A histidine near the end of one target strand marked the site, where a binder strand lay between two strands of the target and paired with both. The target was bacterial 2-C-methyl-D-erythritol 4-phosphate cytidylyltransferase. Binding was never measured, and every structure and outcome here was a computed prediction.

Target sequence: MGSKVQKPYLEILGRPLLFYTLKNITASPLINGVGLVVGNGMVDYSWQEIVKAYGLDGVVDIVEGGIERQDSVYCGLKTLPEDTDIVLIHDGARPFISSIVIEKTVAAAMEYGAAITGVRVKDTIKMVDESYKVMQALNRSMLWAVQTPQAFKAKLLRDCYDKAINEEFYGTDDASIVEWAGFEVRVVDGEDKNIKITTPFDLRMAEAMIRISEK

Starting minibinder, 71 residues: SAEEVEALLKEFKRRSSSSDEEGREEVFEQFIKKLVEAARRGQFLRVYMIVLDDVFAFLSGLRRRRRRRRR

Predicted structure:
Amino acid sequence: MGSKVQKPYLEILGRPLLFYTLKNITASPLINGVGLVVGNGMVDYSWQEIVKAYGLDGVVDIVEGGIERQDSVYCGLKTLPEDTDIVLIHDGARPFISSIVIEKTVAAAMEYGAAITGVRVKDTIKMVDESYKVMQALNRSMLWAVQTPQAFKAKLLRDCYDKAINEEFYGTDDASIVEWAGFEVRVVDGEDKNIKITTPFDLRMAEAMIRISEK
Amino acid sequence: SAEEVEALLKEFKRRSSSSDEEGREEVFEQFIKKLVEAARRGQFLRVYMIVLDDVFAFLSGLRRRRRRRRR
């Protein structure tokens, strides 16, 4: 649309969605710094209208991403301090991330090398063919809906990404790249409230959740 | 250092496996307090988060490869 209608960030209750995400992340005492990966041409806007405007001092770098999510993560990985022990990858559209989920995921990454957050699937899941015929139900007790953060020993993730870029492998998430490279990934419990905001309905739910928390 | 992190993990594993369900929650909370202290000082545990701003992809609807992937 026009430039004024094309505000770069969705707003909830007068603040950018990304503000809520970064506020909850920077409140965690485990996080030494945050690197933000943004769309083409958005670095200066993000510095001024998000980080500086809201005093988000925990954000220490902002870079442009690439074409695919994987390329954007790779751009972010290049900004990591060399002495980084643990890196987490998080969706900016998940504003309700909690410190306890961050803590559990970091702890698991320290122990196992790679850990992702998820919630158990609640609905019955069916495999369906191209003609919409139900083929089979899956064992729901073994199924998890994957969230972020996804946490890794930094050297492990860097090495896996370097290999993936070299061999032109594209995964659906960071765990998929680590799995493809031959390493195990563990799941830790996330939270139902740690939703990804992708629809107008999600925005209405996010507004309600924020109003309840900000009394 | 790597040695300090390994010592913390070893103690956590030892206490966690010797505790019942209620005791494991307390052990985990104490472990997290030690991790927070280590991270806050930045001396032997450094934790960095990369945040991906994919809200633009939702609003713009315009990354062709991301459309092919479905979210």
């Amino acid at each position: 649309m026009g430039s004024k209608v094309q505000k770069p960030y969705l707003e909830i209750l007068g603040r950018p969605l990304l503000f809520y995400t970064l506020k909850n992340i920077t409140a965690s005492p485990l996080i030494n710094g945050v690197g933000l990966v943004v769309g083409n041409g958005m670095v200066d806007y993000s510095w001024q209208e998000i980080v500086k405007a809201y005093g988000l001092d925990g954000v220490v770098d902002i870079v442009e991403g690439g074409i695919e999510r994987q390329d954007s993560v790779y751009c972010g990985l290049k900004t990591l301090p060399e002495d980084t022990d643990i890196v987490l990858i998080h969706d900016g559209a998940r504003p309700f991330i909690s410190s306890i989920v961050i803590e559990k995921t970091v702890a698991a990454a320290m122990e196992y090398g790679a850990a992702i957050t998820g919630v158990r699937v609640k609905d019955t899941i069916k495999m369906v063919d191209e003609s919409y015929k139900v083929m089979q139900a899956l064992n729901r007790s073994m199924l998890w809906a994957v969230q972020t953060p996804q946490a890794f020993k930094a050297k492990l993730l860097r090495d896996c990404y370097d290999k993936a870029i070299n061999e032109e492998f594209y995964g659906t998430d960071d765990a998929s790249i680590v799995e493809w490279a031959g390493f195990e990934v563990r799941v830790v419990d996330g939270e139902d409230k740690n939703i990804k905001i992708t629809t107008p309905f999600d925005l209405r739910m996010a507004e309600a959740m924020i109003r309840i928390s900000e009394k | 250092s790597a040695e300090e992190v390994e010592a913390l993990l070893k103690e956590f594993k030892r206490r966690s496996s010797s505790s019942d369900e209620e005791g494991r929650e307390e052990v985990f909370e104490q472990f997290i307090k030690k991790l927070v202290e280590a991270a806050r000082r930045g001396q032997f545990l450094r934790v960095y988060m990369i945040v991906l701003d994919d809200v633009f992809a939702f609003l713009s609807g315009l990354r062709r490869r991301r459309r092919r992937r479905r979210r």

The binder's strand, residues 45 to 51, made backbone hydrogen bonds along target N32 to V37 on one side and D85 to H90 on the other. Binder helices 1 and 2 rested on the target helix carrying E103 to E111, while helix 3 lay near target Y9 and K196. Each variant was built on the baseline, the best design up to that point.

A2->S in helix 1 and L45->K at the start of the strand together ranked better and became the baseline. Position 2 had no lasting contact either way. L45 had rested on target D85 and M110, whereas lysine only grazed target N32. Binder F12 and F31 gained packing on target E111 and M110 respectively, but other contacts were lost, leaving no clear explanation.

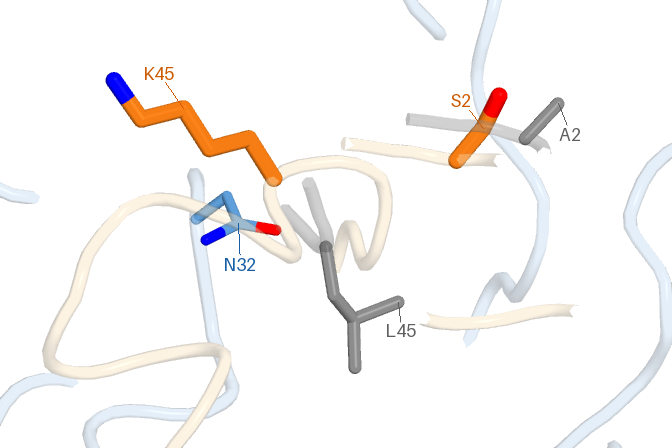
L45->K and A2->S near target N32, with the old binder laid onto the new pose, old side chains gray, new ones orange and target residues blue. Throughout, dashed lines are the polar contacts of just the one model drawn; the text goes by what most predictions agree on, which may be fewer bonds.

F12->Y in helix 1 with V47->R in the strand was strongly disfavored by the calculation. F12 had touched target E111, and V47 had nestled against target L30, I86 and V106. The variant could not be placed reliably, so there were no new contacts to show which change was responsible.

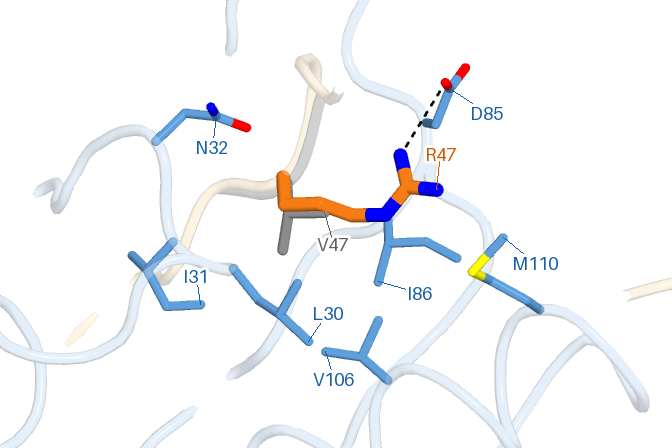
V47->R among target L30, I86 and V106.

F12->H with the strand change V51->D left predicted affinity about level, and the baseline stayed. Histidine kept the packing on target E111 and added a hydrogen bond to it. Aspartate lost target V34 but still met L22 and L36 and kept the backbone pairing, which may have offset the cost of an acid among leucines.

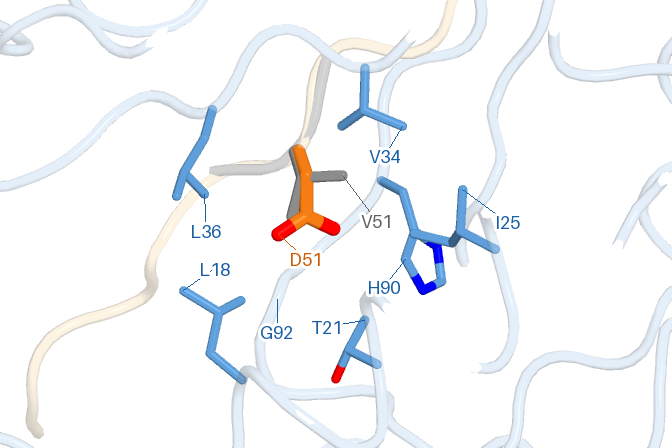
V51->D near target I25, V34 and L36.

L9->N in helix 1 and Y48->N in the strand were predicted to impair binding. Position 9 nearly lost hold of target M110. Y48 had spread across target G33 to G35, V60 and T79 to P81. Asparagine made hydrogen bonds to target G33 and T84 but covered less surface, so lost packing at either position was a plausible cause.

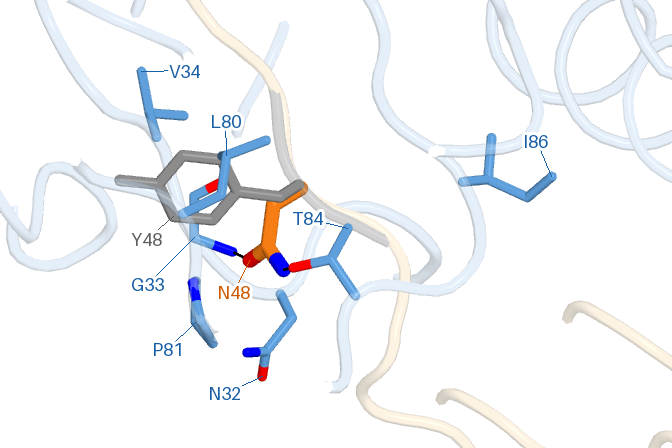
Y48->N beside target G33, P81 and T84.

With F12->M and the helix 2 change I32->F, predicted affinity was lower. F12 had leaned on target E111, and I32 on target E103 and K104. Neither replacement held a contact, and the binder shifted, taking its F28 and F31 off target A107. Both new residues were nonpolar, suggesting that shape mattered on this face.

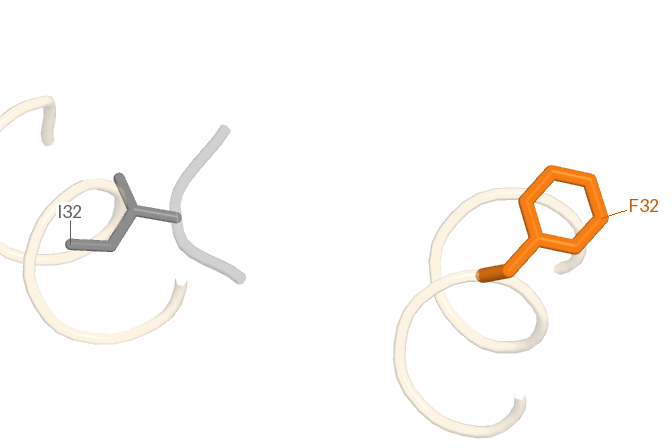
I32->F, with the old binder laid onto the new pose and no target residue near enough to draw.

D54->E and L62->A, both in helix 3, ranked about the same and were not kept. D54 had hydrogen bonded to target S72 and the V37 backbone, while the longer glutamate merely brushed target R69. Position 62 stayed clear of the target. The bonds of D54 therefore seemed dispensable.

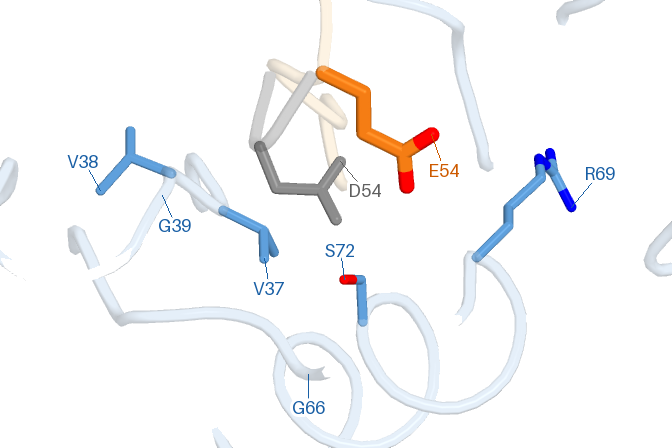
D54->E near target V37, R69 and S72.

V36->W in helix 2 plus Y48->F ranked far worse. V36 had touched target E103, and Y48 had hydrogen bonded to target T79. No dependable pose emerged for the variant. The bulk of tryptophan or the missing tyrosine hydroxyl could have been the cause, but the two were not separated.

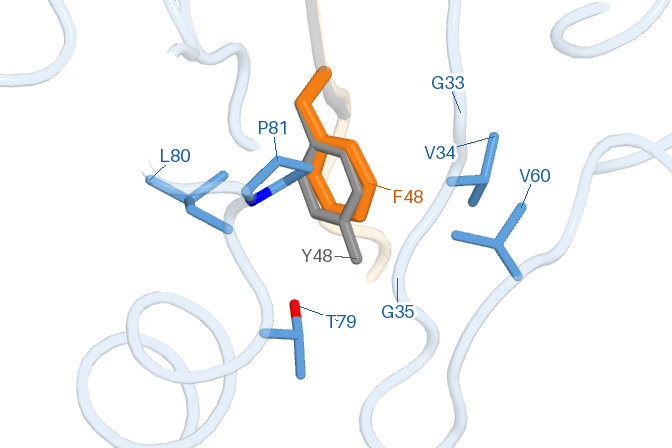
Y48->F among target G33, V60, T79 and P81.

The calculation was indifferent to V36->L with the strand change R46->D, and neither was retained. Leucine kept target E103 and also reached P29 and L30. Aspartate gave up a salt bridge to target D85 and sat near the like charge of D83, though its backbone bonds held. Extra packing may have balanced the poorer charge match.

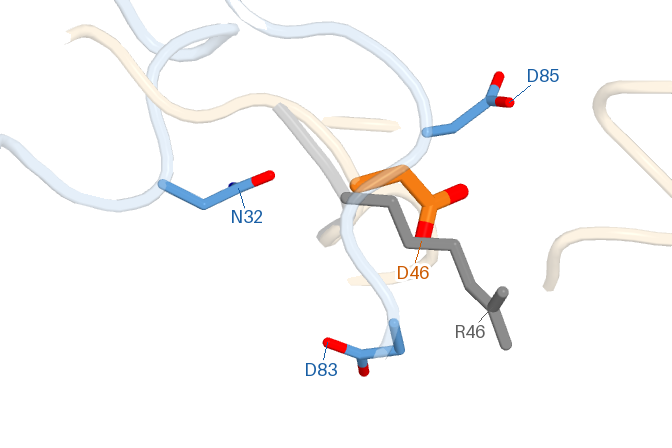
R46->D beside target N32, D83 and D85.

V47->L and L52->Y, the latter just past the strand, were predicted to diminish binding sharply. V47 had sat against target L30, I86 and V106, and L52 among target V37, R69, S72, V73 and I89. Larger side chains may have crowded either site, but the variant gave no trustworthy pose in which to check this.

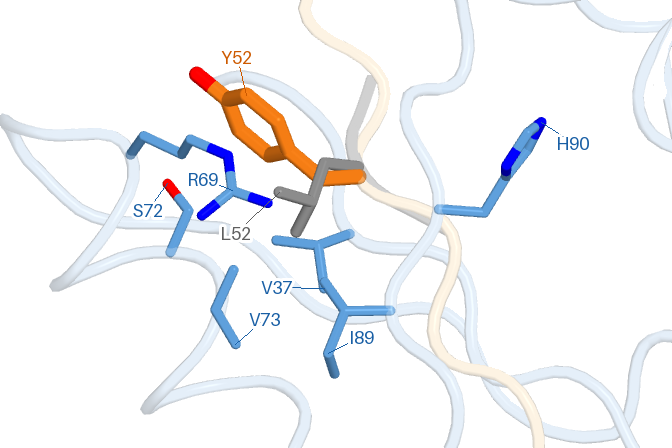
L52->Y among target V37, R69, V73 and I89.

K45->F with D54->A made little difference to the ranking, so the baseline stood. Phenylalanine restored the packing on target D85 and M110 that lysine lacked. Alanine exchanged the bonds to target V37 and S72 for contact with A93, again suggesting that little depended on D54.

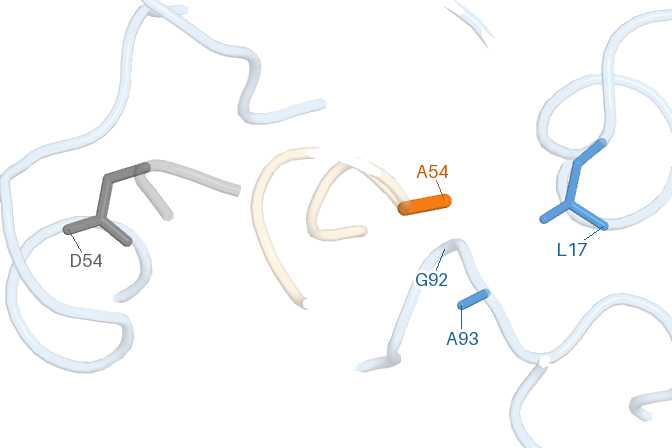
D54->A near target L17, G92 and A93, with the old binder laid onto the new pose.

D53->L and A57->L in helix 3 had no appreciable effect on predicted binding and were set aside. Although the pose moved, L53 kept the aspartate's contacts with target Y9, L18 and V37 and added P8 and V38. Position 57 engaged nothing before or after. Binder Y48 slipped off target V34 and G35, perhaps cancelling any gain.

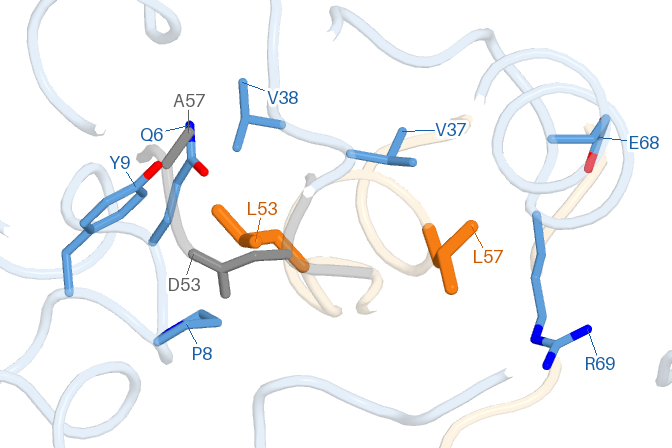
D53->L and A57->L with target P8, Y9, V37 and V38.

L9->D together with F31->M in helix 2 was disfavored by the calculation. Both original residues had covered target M110, and F31 had also touched A107. In the shifted pose, M31 lay on target Y112 and D9 scarcely reached it. Binder L35 also left target M110, consistent with the breakup of a useful nonpolar cluster.

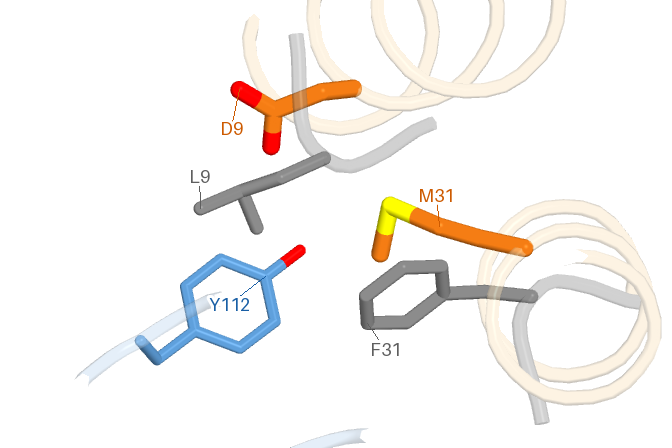
F31->M and L9->D near target Y112, with the old binder laid onto the new pose.

V47->R paired with L62->A was predicted to improve binding, and both entered the baseline. Arginine lost valine's contact with target V106 but kept L30 and I86, and it added hydrogen bonds to the target backbone at P29 and L30. Its long chain can pack while its tip bonds to carbonyls. Position 62 still touched nothing, making arginine the likelier contributor. Its earlier poor showing may thus have reflected the pairing with F12->Y, though it was never tried alone.

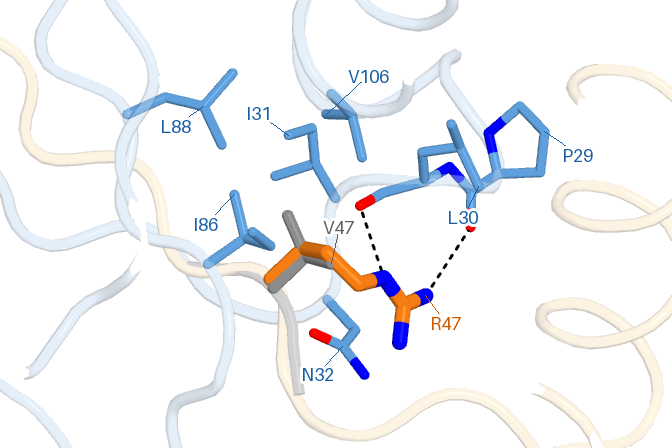
V47->R beside target P29, L30, N32 and I86.

For I50->V in the strand with R63->I in helix 3, predicted affinity was much lower. I50 had filled a pocket of target G76, L77, V87 and I89. The shorter valine kept the backbone pairing and touched target L80, but lost L77 and V87. As position 63 had no contact in either form, an underfilled pocket was the likelier explanation.

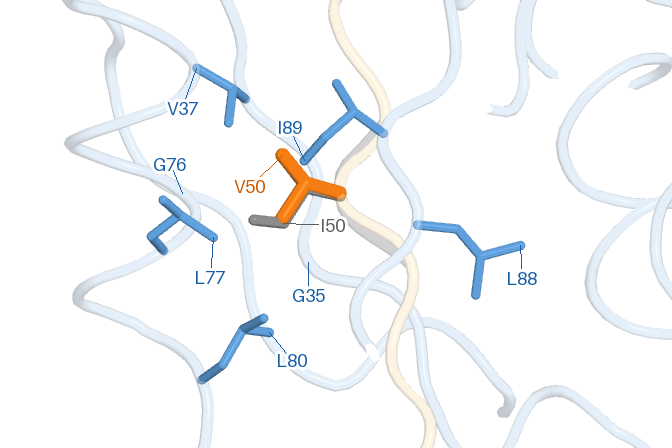
I50->V among target G76, L77, L80 and I89.

F58->W and R63->I, both in helix 3, ranked level with the baseline and were not adopted. Tryptophan lost the packing of F58 on target T198 and T199 at no evident cost, and position 63 remained free. That R63->I was tolerated here pointed further to I50->V as the source of the preceding drop.

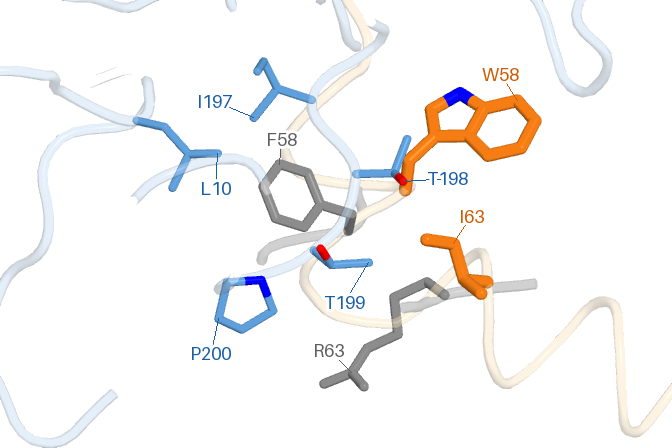
F58->W and R63->I with target L10, T198 and T199.

S1->M at the amino terminus and R64->F in helix 3 left predicted binding essentially unchanged, and the baseline held. Serine had only skimmed target D85, whereas methionine made a backbone hydrogen bond to it and rested on target M110. Position 64 stayed out of contact. These additions at the rim apparently counted for little.

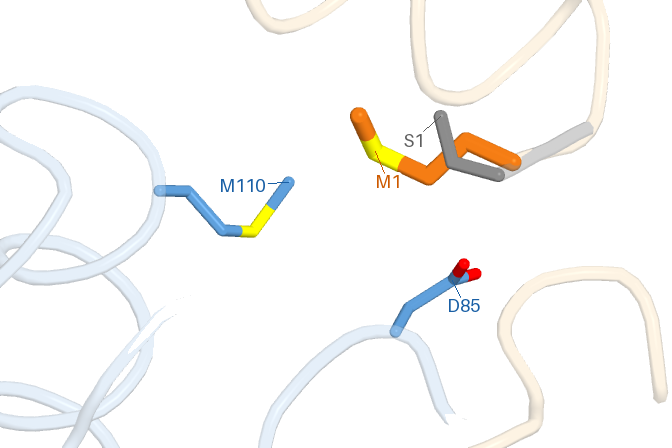
S1->M beside target D85 and M110.

R46->V and M49->I, both in the strand, were predicted to boost binding and were kept. The strand slid by one residue. V46 left the arginine's salt bridge with target D83 and took over the pairing of position 47 with target N32, while binder K45 inherited the bridge. I49 moved from the methionine's pocket, lined by target I25, I31, L88, H90, I102 and P149, into the one I50 had filled. Binder Y48 entered the vacated pocket and hydrogen bonded to target H90. The gain probably came from this whole rearrangement and could not be assigned to either change.

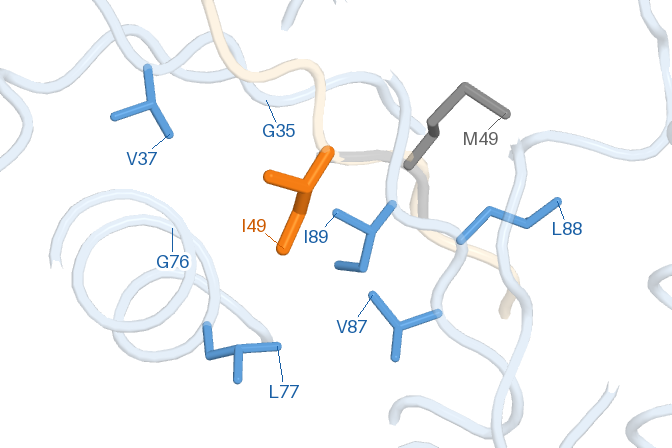
M49->I among target G76, L77, V87 and I89.

That variant was the best overall, ranking far better than the start with a confidently predicted interface. It carried A2->S, L45->K, R46->V, V47->R, M49->I and L62->A.

Final sequence: SSEEVEALLKEFKRRSSSSDEEGREEVFEQFIKKLVEAARRGQFKVRYIIVLDDVFAFLSGARRRRRRRRR

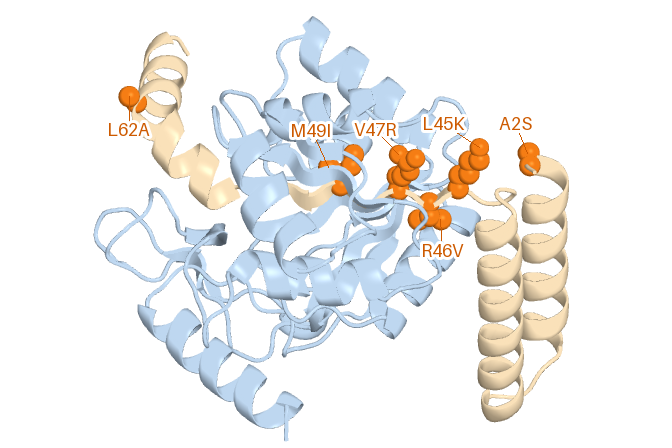
The whole final complex, with the target pale blue, the binder pale orange and side chains that differ from the start as orange spheres.

The predictions favored a binder strand paired along both edges, with side chains fitted to the target's pockets on either face. In the final register, that meant isoleucine at 49 against target L77 and V87, tyrosine at 48 reaching target H90, and branched nonpolar residues at 46, 50, 51 and 52. Binder K45 supplied a positive charge by target D83, and the long side chain of R47 lay across target L80 and P81. Nonpolar binder L9, F31, L35 and F44 covered target M110, with F28 and I32 farther along the same target helix.

The changes to avoid, all seen only in pairs, were shrinking the isoleucine by target L77 and V87, putting polar residues at binder position 9, and adding aromatic bulk by target E103 or V73. Changes confined to helix 3 made little predicted difference. Because the strand could slide, these preferences were best read as belonging to the target's pockets, whichever binder position filled them.